Client: A methionine on one helix of this target, a protein from Anaerolineae annotated as an antibiotic biosynthesis monooxygenase, sits among several side chains of my nanobody.

The target is MAYIYQVSFDIKPEQMNQIEIGASLERTAGYLRTLLPEAPGFITVRAMYALDYQESIHIVVETAWQTWDDLEGHRHSALAEDKVLMEFQPHISLQHLTVHLYEDMA

The starting nanobody is EVQLVESGGGLVQTGGSLRLSCTASGSTLGGNSVGWYRQVPGTQYELVAGIYGDDDIYYEDSVKGRFTISRDNAKNTLYLQMNSLKPEDTGMYYCAGIFRGINLNSWGQGTQVTVSS

Backbone model:
Amino acid sequence: MAYIYQVSFDIKPEQMNQIEIGASLERTAGYLRTLLPEAPGFITVRAMYALDYQESIHIVVETAWQTWDDLEGHRHSALAEDKVLMEFQPHISLQHLTVHLYEDMA
Amino acid sequence: EVQLVESGGGLVQTGGSLRLSCTASGSTLGGNSVGWYRQVPGTQYELVAGIYGDDDIYYEDSVKGRFTISRDNAKNTLYLQMNSLKPEDTGMYYCAGIFRGINLNSWGQGTQVTVSS
């Protein structure tokens, strides 16, 4: 059982195309994979961008945590959210940032 | 509203040093995520160095060991000490941050760094 911290937002393709988004997500996920293993209860990070879009490309970055308390500790710090935002903010307007918390019932 | 003002750019020879400063008003730098970006002409912006929250520091690989980011919360000022400068460090340097509750993101106007041979 895992607890998911999900951050999502949209980028207009004229600001960043899917190739540029993919490169930035690979860098962001790679960076998080080097830093987050020291955080209590960290399991993994996943970064995705939508292949189907109309006006904007939807981007999702998720971190997975062993316990709710581990997720809450990380959420309070906003560490992963800020790392995503700091990577993308020069290329886009991030006015529609969305955060969701999930329990993975797998 | 958060305002960020950069200073400290200039012309310097290869191997030289510069210290960039960024003073914030309208919010505190402490507890927020802030950093330095640069745009080399003809390229996209890149995050050069950042402080996430209070204590987590990031450096881009090409500047590790040469640049040092720091924050003086009493002066509400972010610094970038740049040593062993190279011509490829030439660019416009921007201070930016994520200021929740006021602005989602905020930018300064930039300061030019030019490194000559």

Consultant: That is the target's Met86, flanked by Asp82, Lys83, Gln89 and Pro90. Numbering runs sequentially along each chain, with no antibody scheme. Every structure and binding outcome here is computed, and none comes from measurement.

Client: Take Y52S+S106G first. The binder's Tyr52, in CDR2, rests on the target's Asp82, Lys83 and Met86, while Ser106, in CDR3, grazes Gln89.

Consultant: The pair is expected to reduce affinity, and no reliable pose emerges. Losing the ring probably uncovers Met86, though the glycine could also contribute.

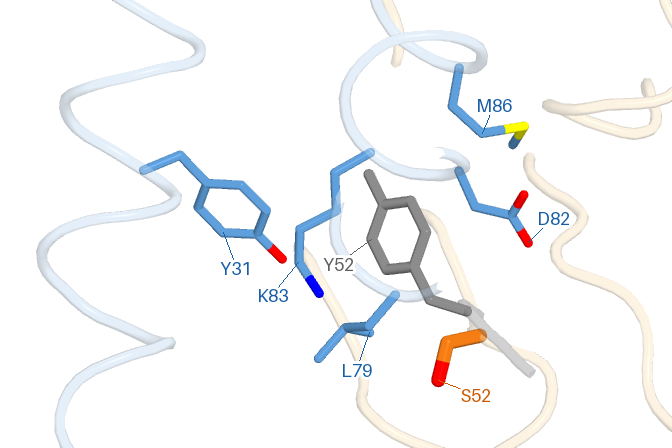
Y52S laid onto the incumbent's pose near target Asp82, Lys83 and Met86, with the old side chain gray, the new one orange and target residues blue. The close-ups each come from a single predicted structure, whose polar contacts are dashed; the description keeps to bonds found in a majority of the models.

Client: What about S33G? Ser33, in CDR1, hydrogen-bonds to the target's Asp82 and touches Met86.

Consultant: That is computed to be unfavorable, leaving the pose uncertain. Glycine has no hydroxyl to offer the carboxylate, which may explain it.

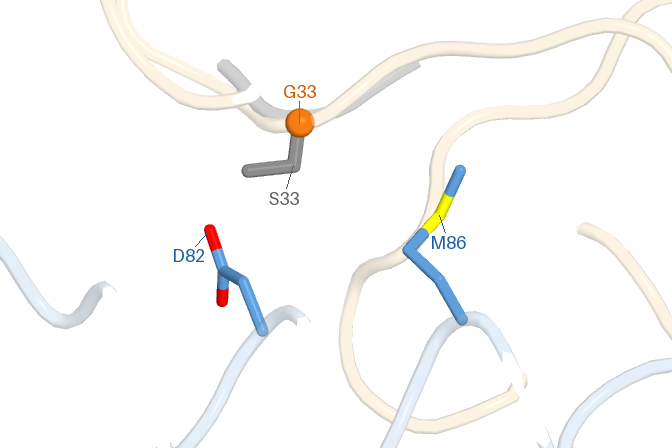
S33G laid onto the incumbent's pose, with target Asp82 and Met86.

Client: And S33E+I57V, replacing that serine along with CDR2's Ile57, which has no lasting target contact?

Consultant: Affinity is expected to fall, and the binder finds no convincing placement. Glutamate could repel the target's Asp82, but this variant doesn't separate the swaps.

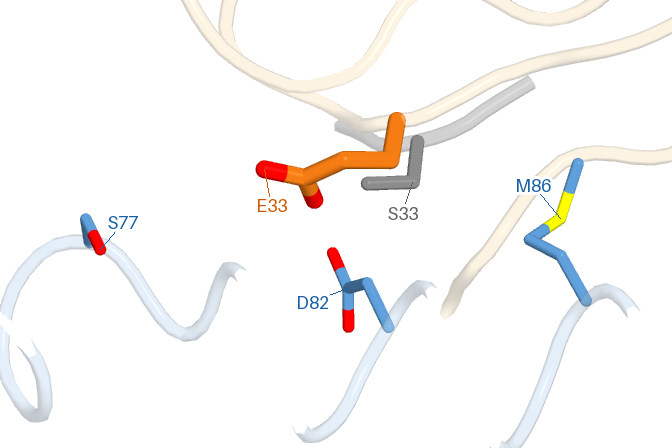
S33E laid onto the incumbent's pose, with target Ser77, Asp82 and Met86.

Client: Y58F? Tyr58, in CDR2, lies against the target's Tyr31.

Consultant: Predicted affinity is essentially unchanged. Phenylalanine keeps that contact, so the hydroxyl seems dispensable.

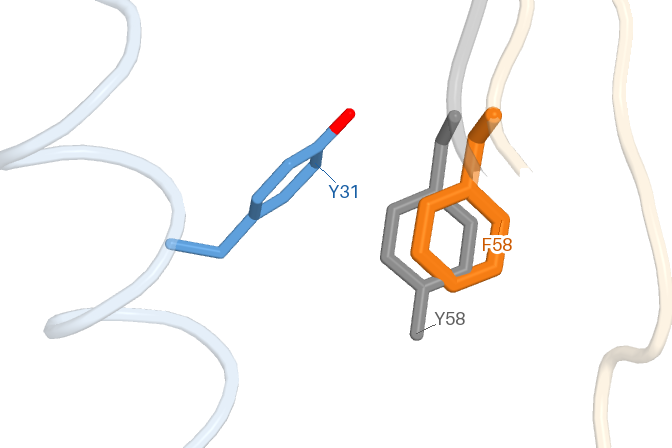
Y58F beside target Tyr31.

Client: How does I57W fare, given that Ile57 doesn't steadily touch the target?

Consultant: It is computed to be neutral. Trp57 hydrogen-bonds to the target's Tyr31 through its backbone, so the large ring itself apparently adds little.

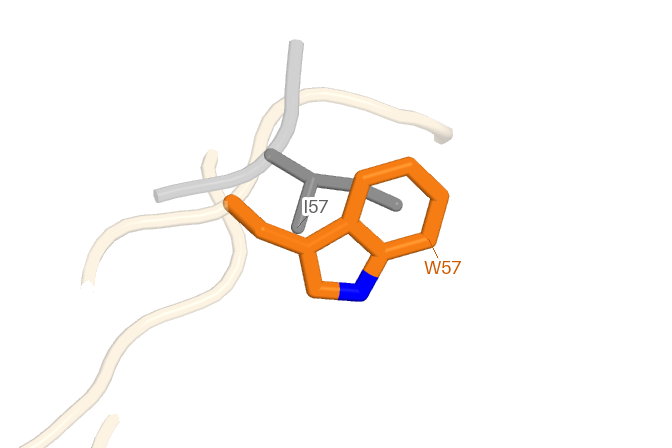
I57W, with no target residue close enough to draw.

Client: Consider G35D+Y58N. Gly35, in CDR1, just brushes the target's Met86, and Tyr58 meets Tyr31.

Consultant: Together they are computed to be unfavorable, with no dependable pose. Either a charge beside methionine or the loss of nonpolar surface against Tyr31 could be responsible.

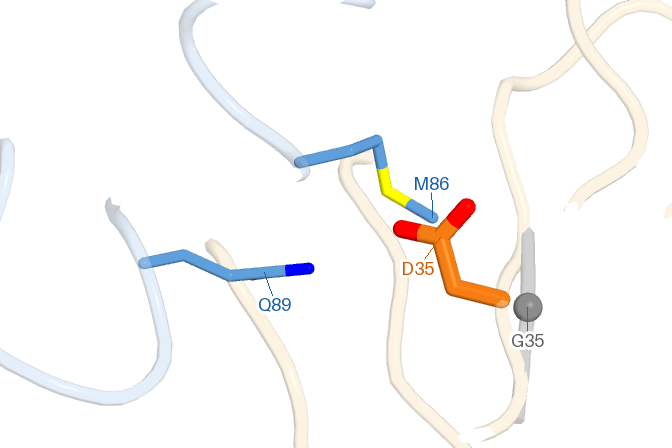
G35D laid onto the incumbent's pose, with target Met86 and Gln89.

Client: L29I+N105L? CDR1's Leu29 makes no steady contact, and CDR3's Asn105 leans on the target's Gln89.

Consultant: Little change in affinity is expected. Ile29 remains uninvolved, while Leu105 touches Gln89 and Leu94. The binder's Leu104 lets go of Leu94, so one nonpolar contact may simply replace another.

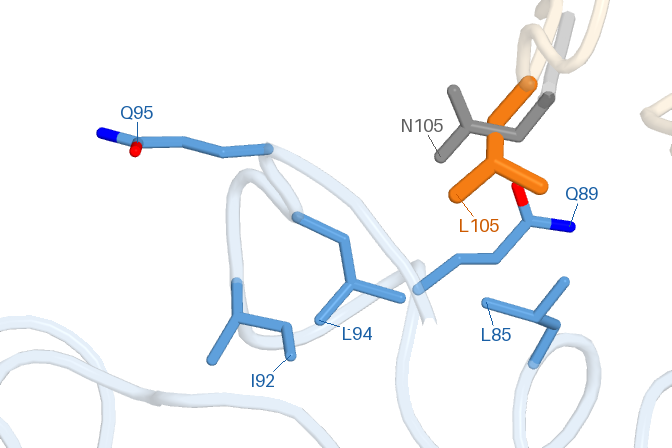
N105L with target Leu85, Gln89, Ile92 and Leu94.

Client: What of S33N+Y52F? Both original residues touch the target's Asp82 and Met86, and Tyr52 also touches Lys83.

Consultant: This variant is expected to reduce affinity and has no trustworthy pose. Asparagine may be too bulky for serine's place, though the pair alone can't assign blame.

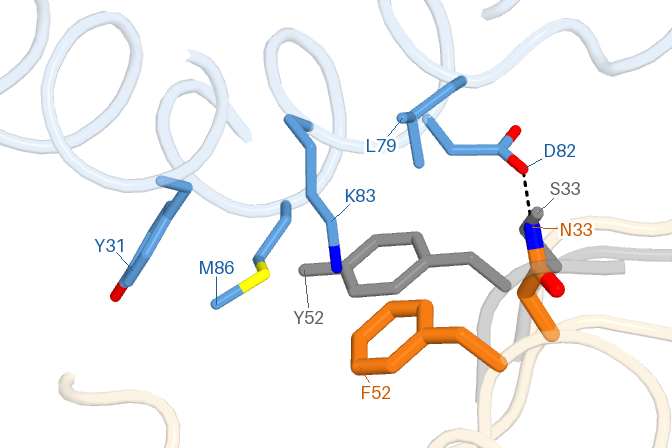
S33N+Y52F with target Tyr31, Leu79, Asp82, Lys83 and Met86.

Client: S33R+G35A, then, replacing the serine bonded to the target's Asp82 and the glycine skimming Met86?

Consultant: The computed effect is unfavorable, and the pose is unresolved. Arginine could in principle pair with aspartate, but both swaps add bulk where space may be short.

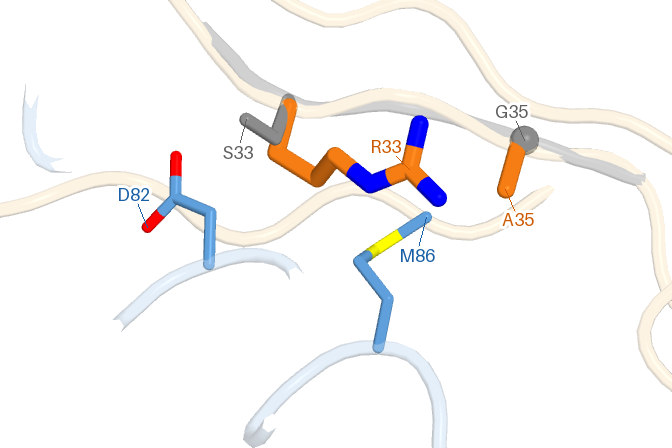
S33R+G35A laid onto the incumbent's pose, with target Asp82 and Met86.

Client: N105S changes the asparagine resting on the target's Gln89.

Consultant: It is expected to leave affinity about level. Serine hydrogen-bonds to Gln89 instead. With leucine also tolerated, this position looks permissive.

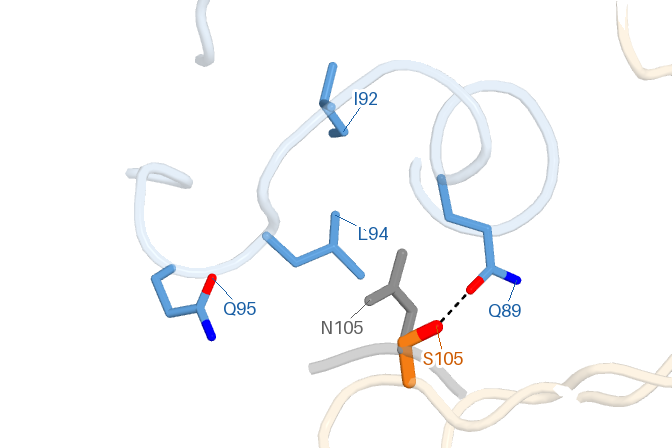
N105S with target Gln89, Ile92 and Leu94.

Client: And G35M alone, where glycine only skims the target's Met86?

Consultant: Reduced affinity is expected, with no credible pose. The absence of a side chain probably leaves room for Met86, which would fit the aspartate and alanine variants too.

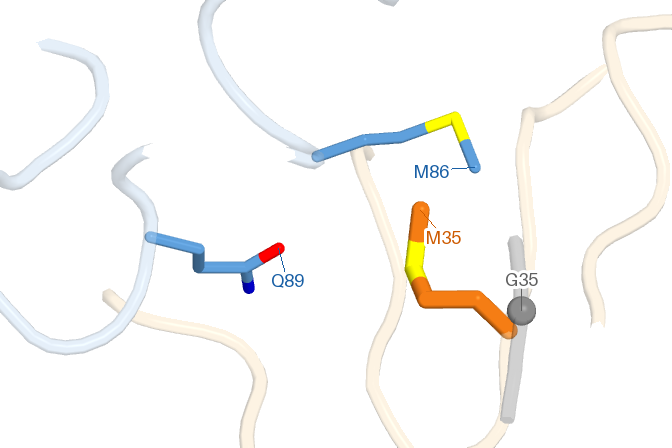
G35M with target Met86 and Gln89.

Client: L104Y? Leu104, in CDR3, sits against the target's Leu94.

Consultant: The swap is computed to make little difference. Tyrosine only grazes Gln89, suggesting that the leucine pairing contributes little.

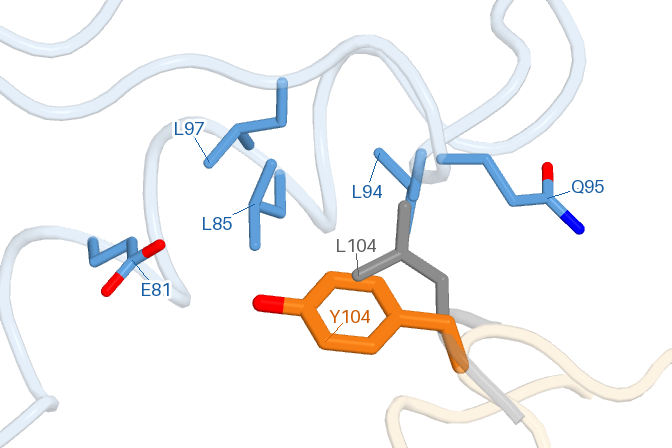
L104Y with target Glu81, Leu85 and Leu94.

Client: What happens with Y52F+D56S? Tyr52 covers the target's Asp82, Lys83 and Met86. Asp56, also in CDR2, touches Leu79 and forms a salt bridge with Lys83.

Consultant: The pair is expected to enhance affinity and becomes the incumbent. Phe52 keeps the ring's contacts and adds Tyr31 and Leu79, while Ser56 gives up the salt bridge and lightly touches Tyr31, Leu35 and Leu79. In CDR3, Ile98 and Arg100 take over Leu94 from Leu104, though Arg100 loses its bridge to the target's Glu81. A less polar CDR2 may suit this greasy patch, but neither swap can take sole credit.

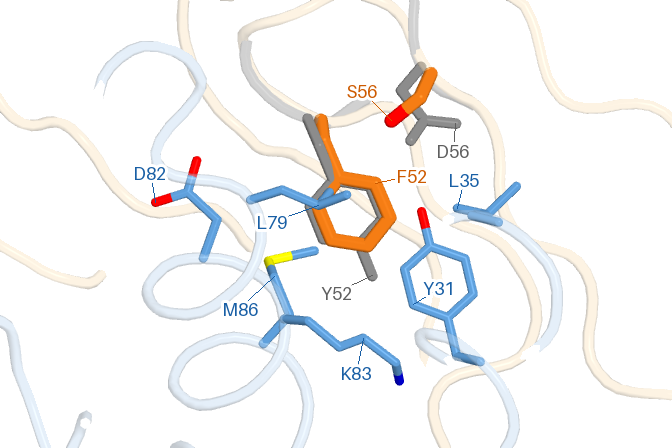
Y52F+D56S with target Tyr31, Leu35, Leu79, Lys83 and Met86.

Client: On that incumbent, I98M? Ile98 contacts the target's Asp82, Leu85, Met86 and Leu94.

Consultant: It is computed to be unfavorable. Methionine keeps all those partners and adds Gln89, while the binder's Arg100 leaves Leu94 and Trp107 leaves Gln89. The contacts don't clearly explain the result; isoleucine's stiffer, branched shape may fit better.

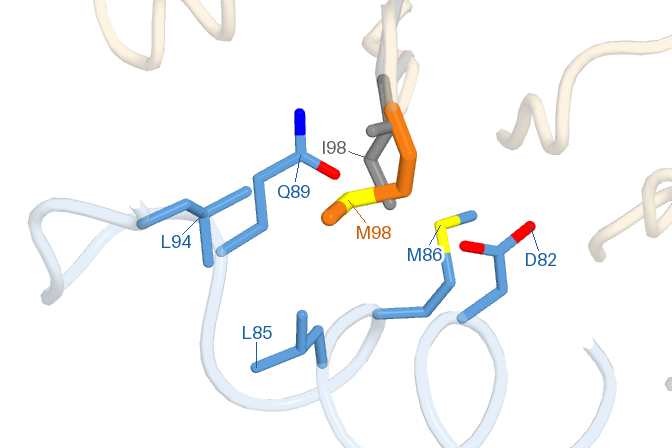
I98M with target Asp82, Leu85, Met86, Gln89 and Leu94.

Client: Y58I, replacing the tyrosine that lies on the target's Tyr31?

Consultant: That is expected to enhance affinity greatly, and it is carried forward. Ile58 touches both Tyr31 and Leu35. The binder's Phe52 trades Tyr31 for Leu35, and Asp54 forms a salt bridge with Lys83, although Ser33 and Tyr37 no longer pack against Met86. A compact aliphatic side chain probably lets CDR2 settle onto Leu35 as neither aromatic ring did.

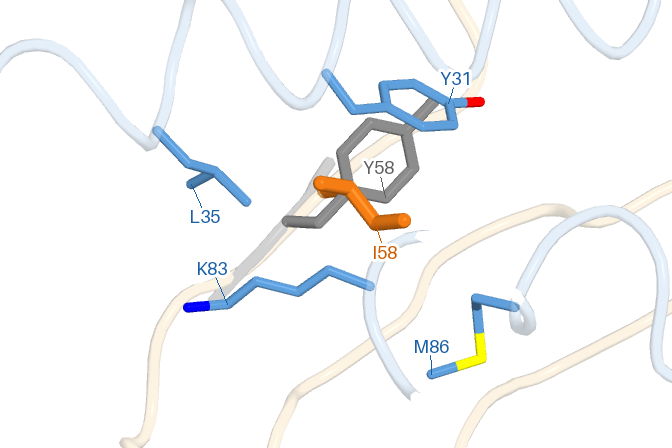
Y58I with target Tyr31, Leu35, Lys83 and Met86.

Client: F52Q? Phe52 now spans the target's Leu35, Asp82, Lys83 and Met86.

Consultant: It is computed to be strongly unfavorable, with no well-defined pose. A flexible amide presumably can't replace a flat nonpolar face, consistent with the earlier serine variant.

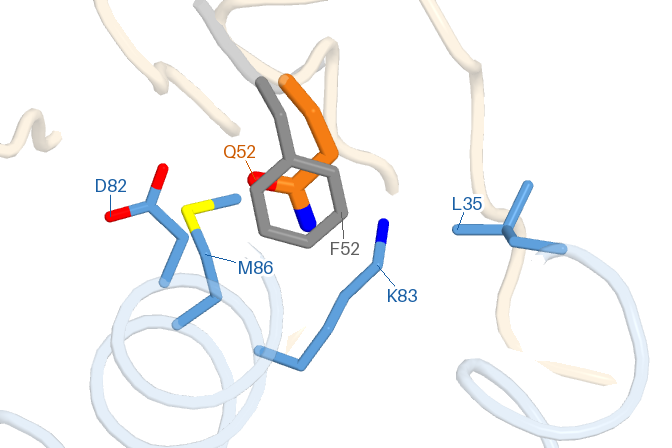
F52Q with target Leu35, Asp82, Lys83 and Met86.

Client: I57V by itself? In this incumbent, Ile57 faintly touches the target's Leu35.

Consultant: No appreciable shift in affinity is expected. Valine keeps that light touch, and the binder's Asn105 loses a hydrogen bond to the Gln89 backbone at no apparent cost. This points toward glutamate as the trouble in S33E+I57V, albeit on a different background.

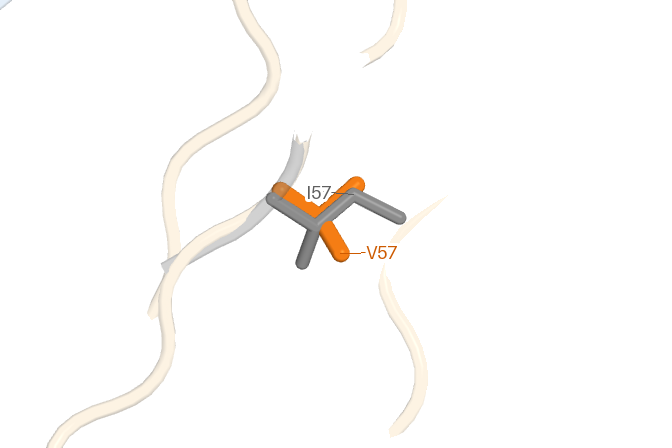
I57V, with no target residue near enough to show.

Client: F52Y restores the hydroxyl to the ring lying on the target's Leu35, Asp82, Lys83 and Met86.

Consultant: The reversal is expected to reduce affinity. Tyrosine retains Asp82, Lys83 and Met86, but it and Ile58 both lose Leu35, and the binder's Asp54 loses Leu79 and the Lys83 salt bridge. The hydroxyl seems to hold CDR2 off the nonpolar patch. Since phenylalanine is preferred here, asparagine is the likelier problem in S33N+Y52F.

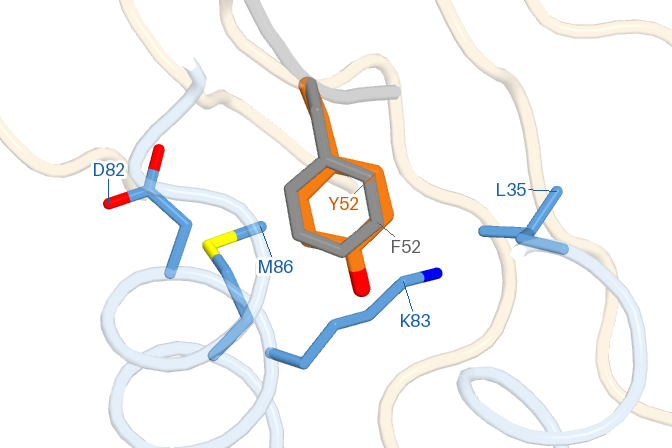
F52Y with target Leu35, Asp82, Lys83 and Met86.

Client: And G97Q? Gly97, at the base of CDR3, lightly touches the target's Gln89.

Consultant: A large drop in affinity is expected. Gln97 hydrogen-bonds to Gln89 through its backbone, but the binder's Tyr37 and Asn105 lose their bonds to that residue, and Arg100 leaves Leu94. The added side chain likely crowds the space around Gln89.

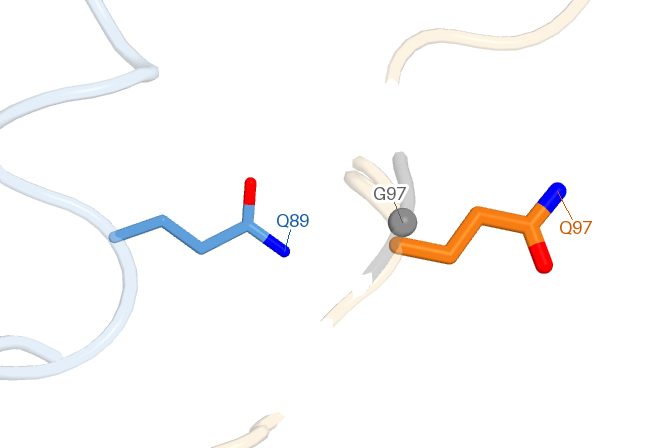
G97Q beside target Gln89.

Client: Which design comes out best overall?

Consultant: The one carrying Y52F+D56S+Y58I. It is expected to enhance affinity greatly over the start, although its modelled interface is only moderately certain.

Its sequence is EVQLVESGGGLVQTGGSLRLSCTASGSTLGGNSVGWYRQVPGTQYELVAGIFGDDSIIYEDSVKGRFTISRDNAKNTLYLQMNSLKPEDTGMYYCAGIFRGINLNSWGQGTQVTVSS

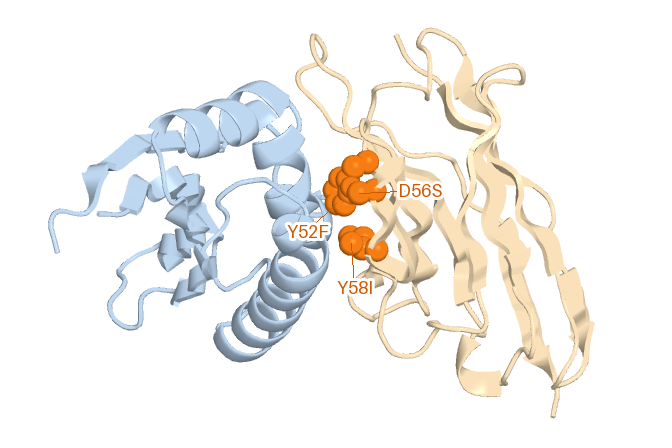
The final complex, target pale blue and binder pale orange, with side chains that differ from the start as orange spheres.

Client: So what does this target want from a binder?

Consultant: The predictions favor a nonpolar CDR2 face, with Phe52 over the target's Leu35 and Met86 and Ile58 against Tyr31 and Leu35. Ser56 accompanies them, though its own contribution is not isolated. They also favor small, hydrogen-bonding Ser33 at the target's Asp82 and branched Ile98 against Leu85 and Leu94.

Salt bridges from the binder's Asp54 to Lys83 and Arg100 to Asp82 complete the modelled interface, along with framework Tyr37, Tyr45, Leu47 and Trp107 along the target's Met86 to Pro90 stretch, but no variant changes those residues.

Binder positions 57, 104 and 105 appear tolerant. The predictions argue against adding side chains at Gly35 or Gly97, replacing Ser33, putting methionine at 98, or introducing a polar group at 52, even tyrosine's hydroxyl.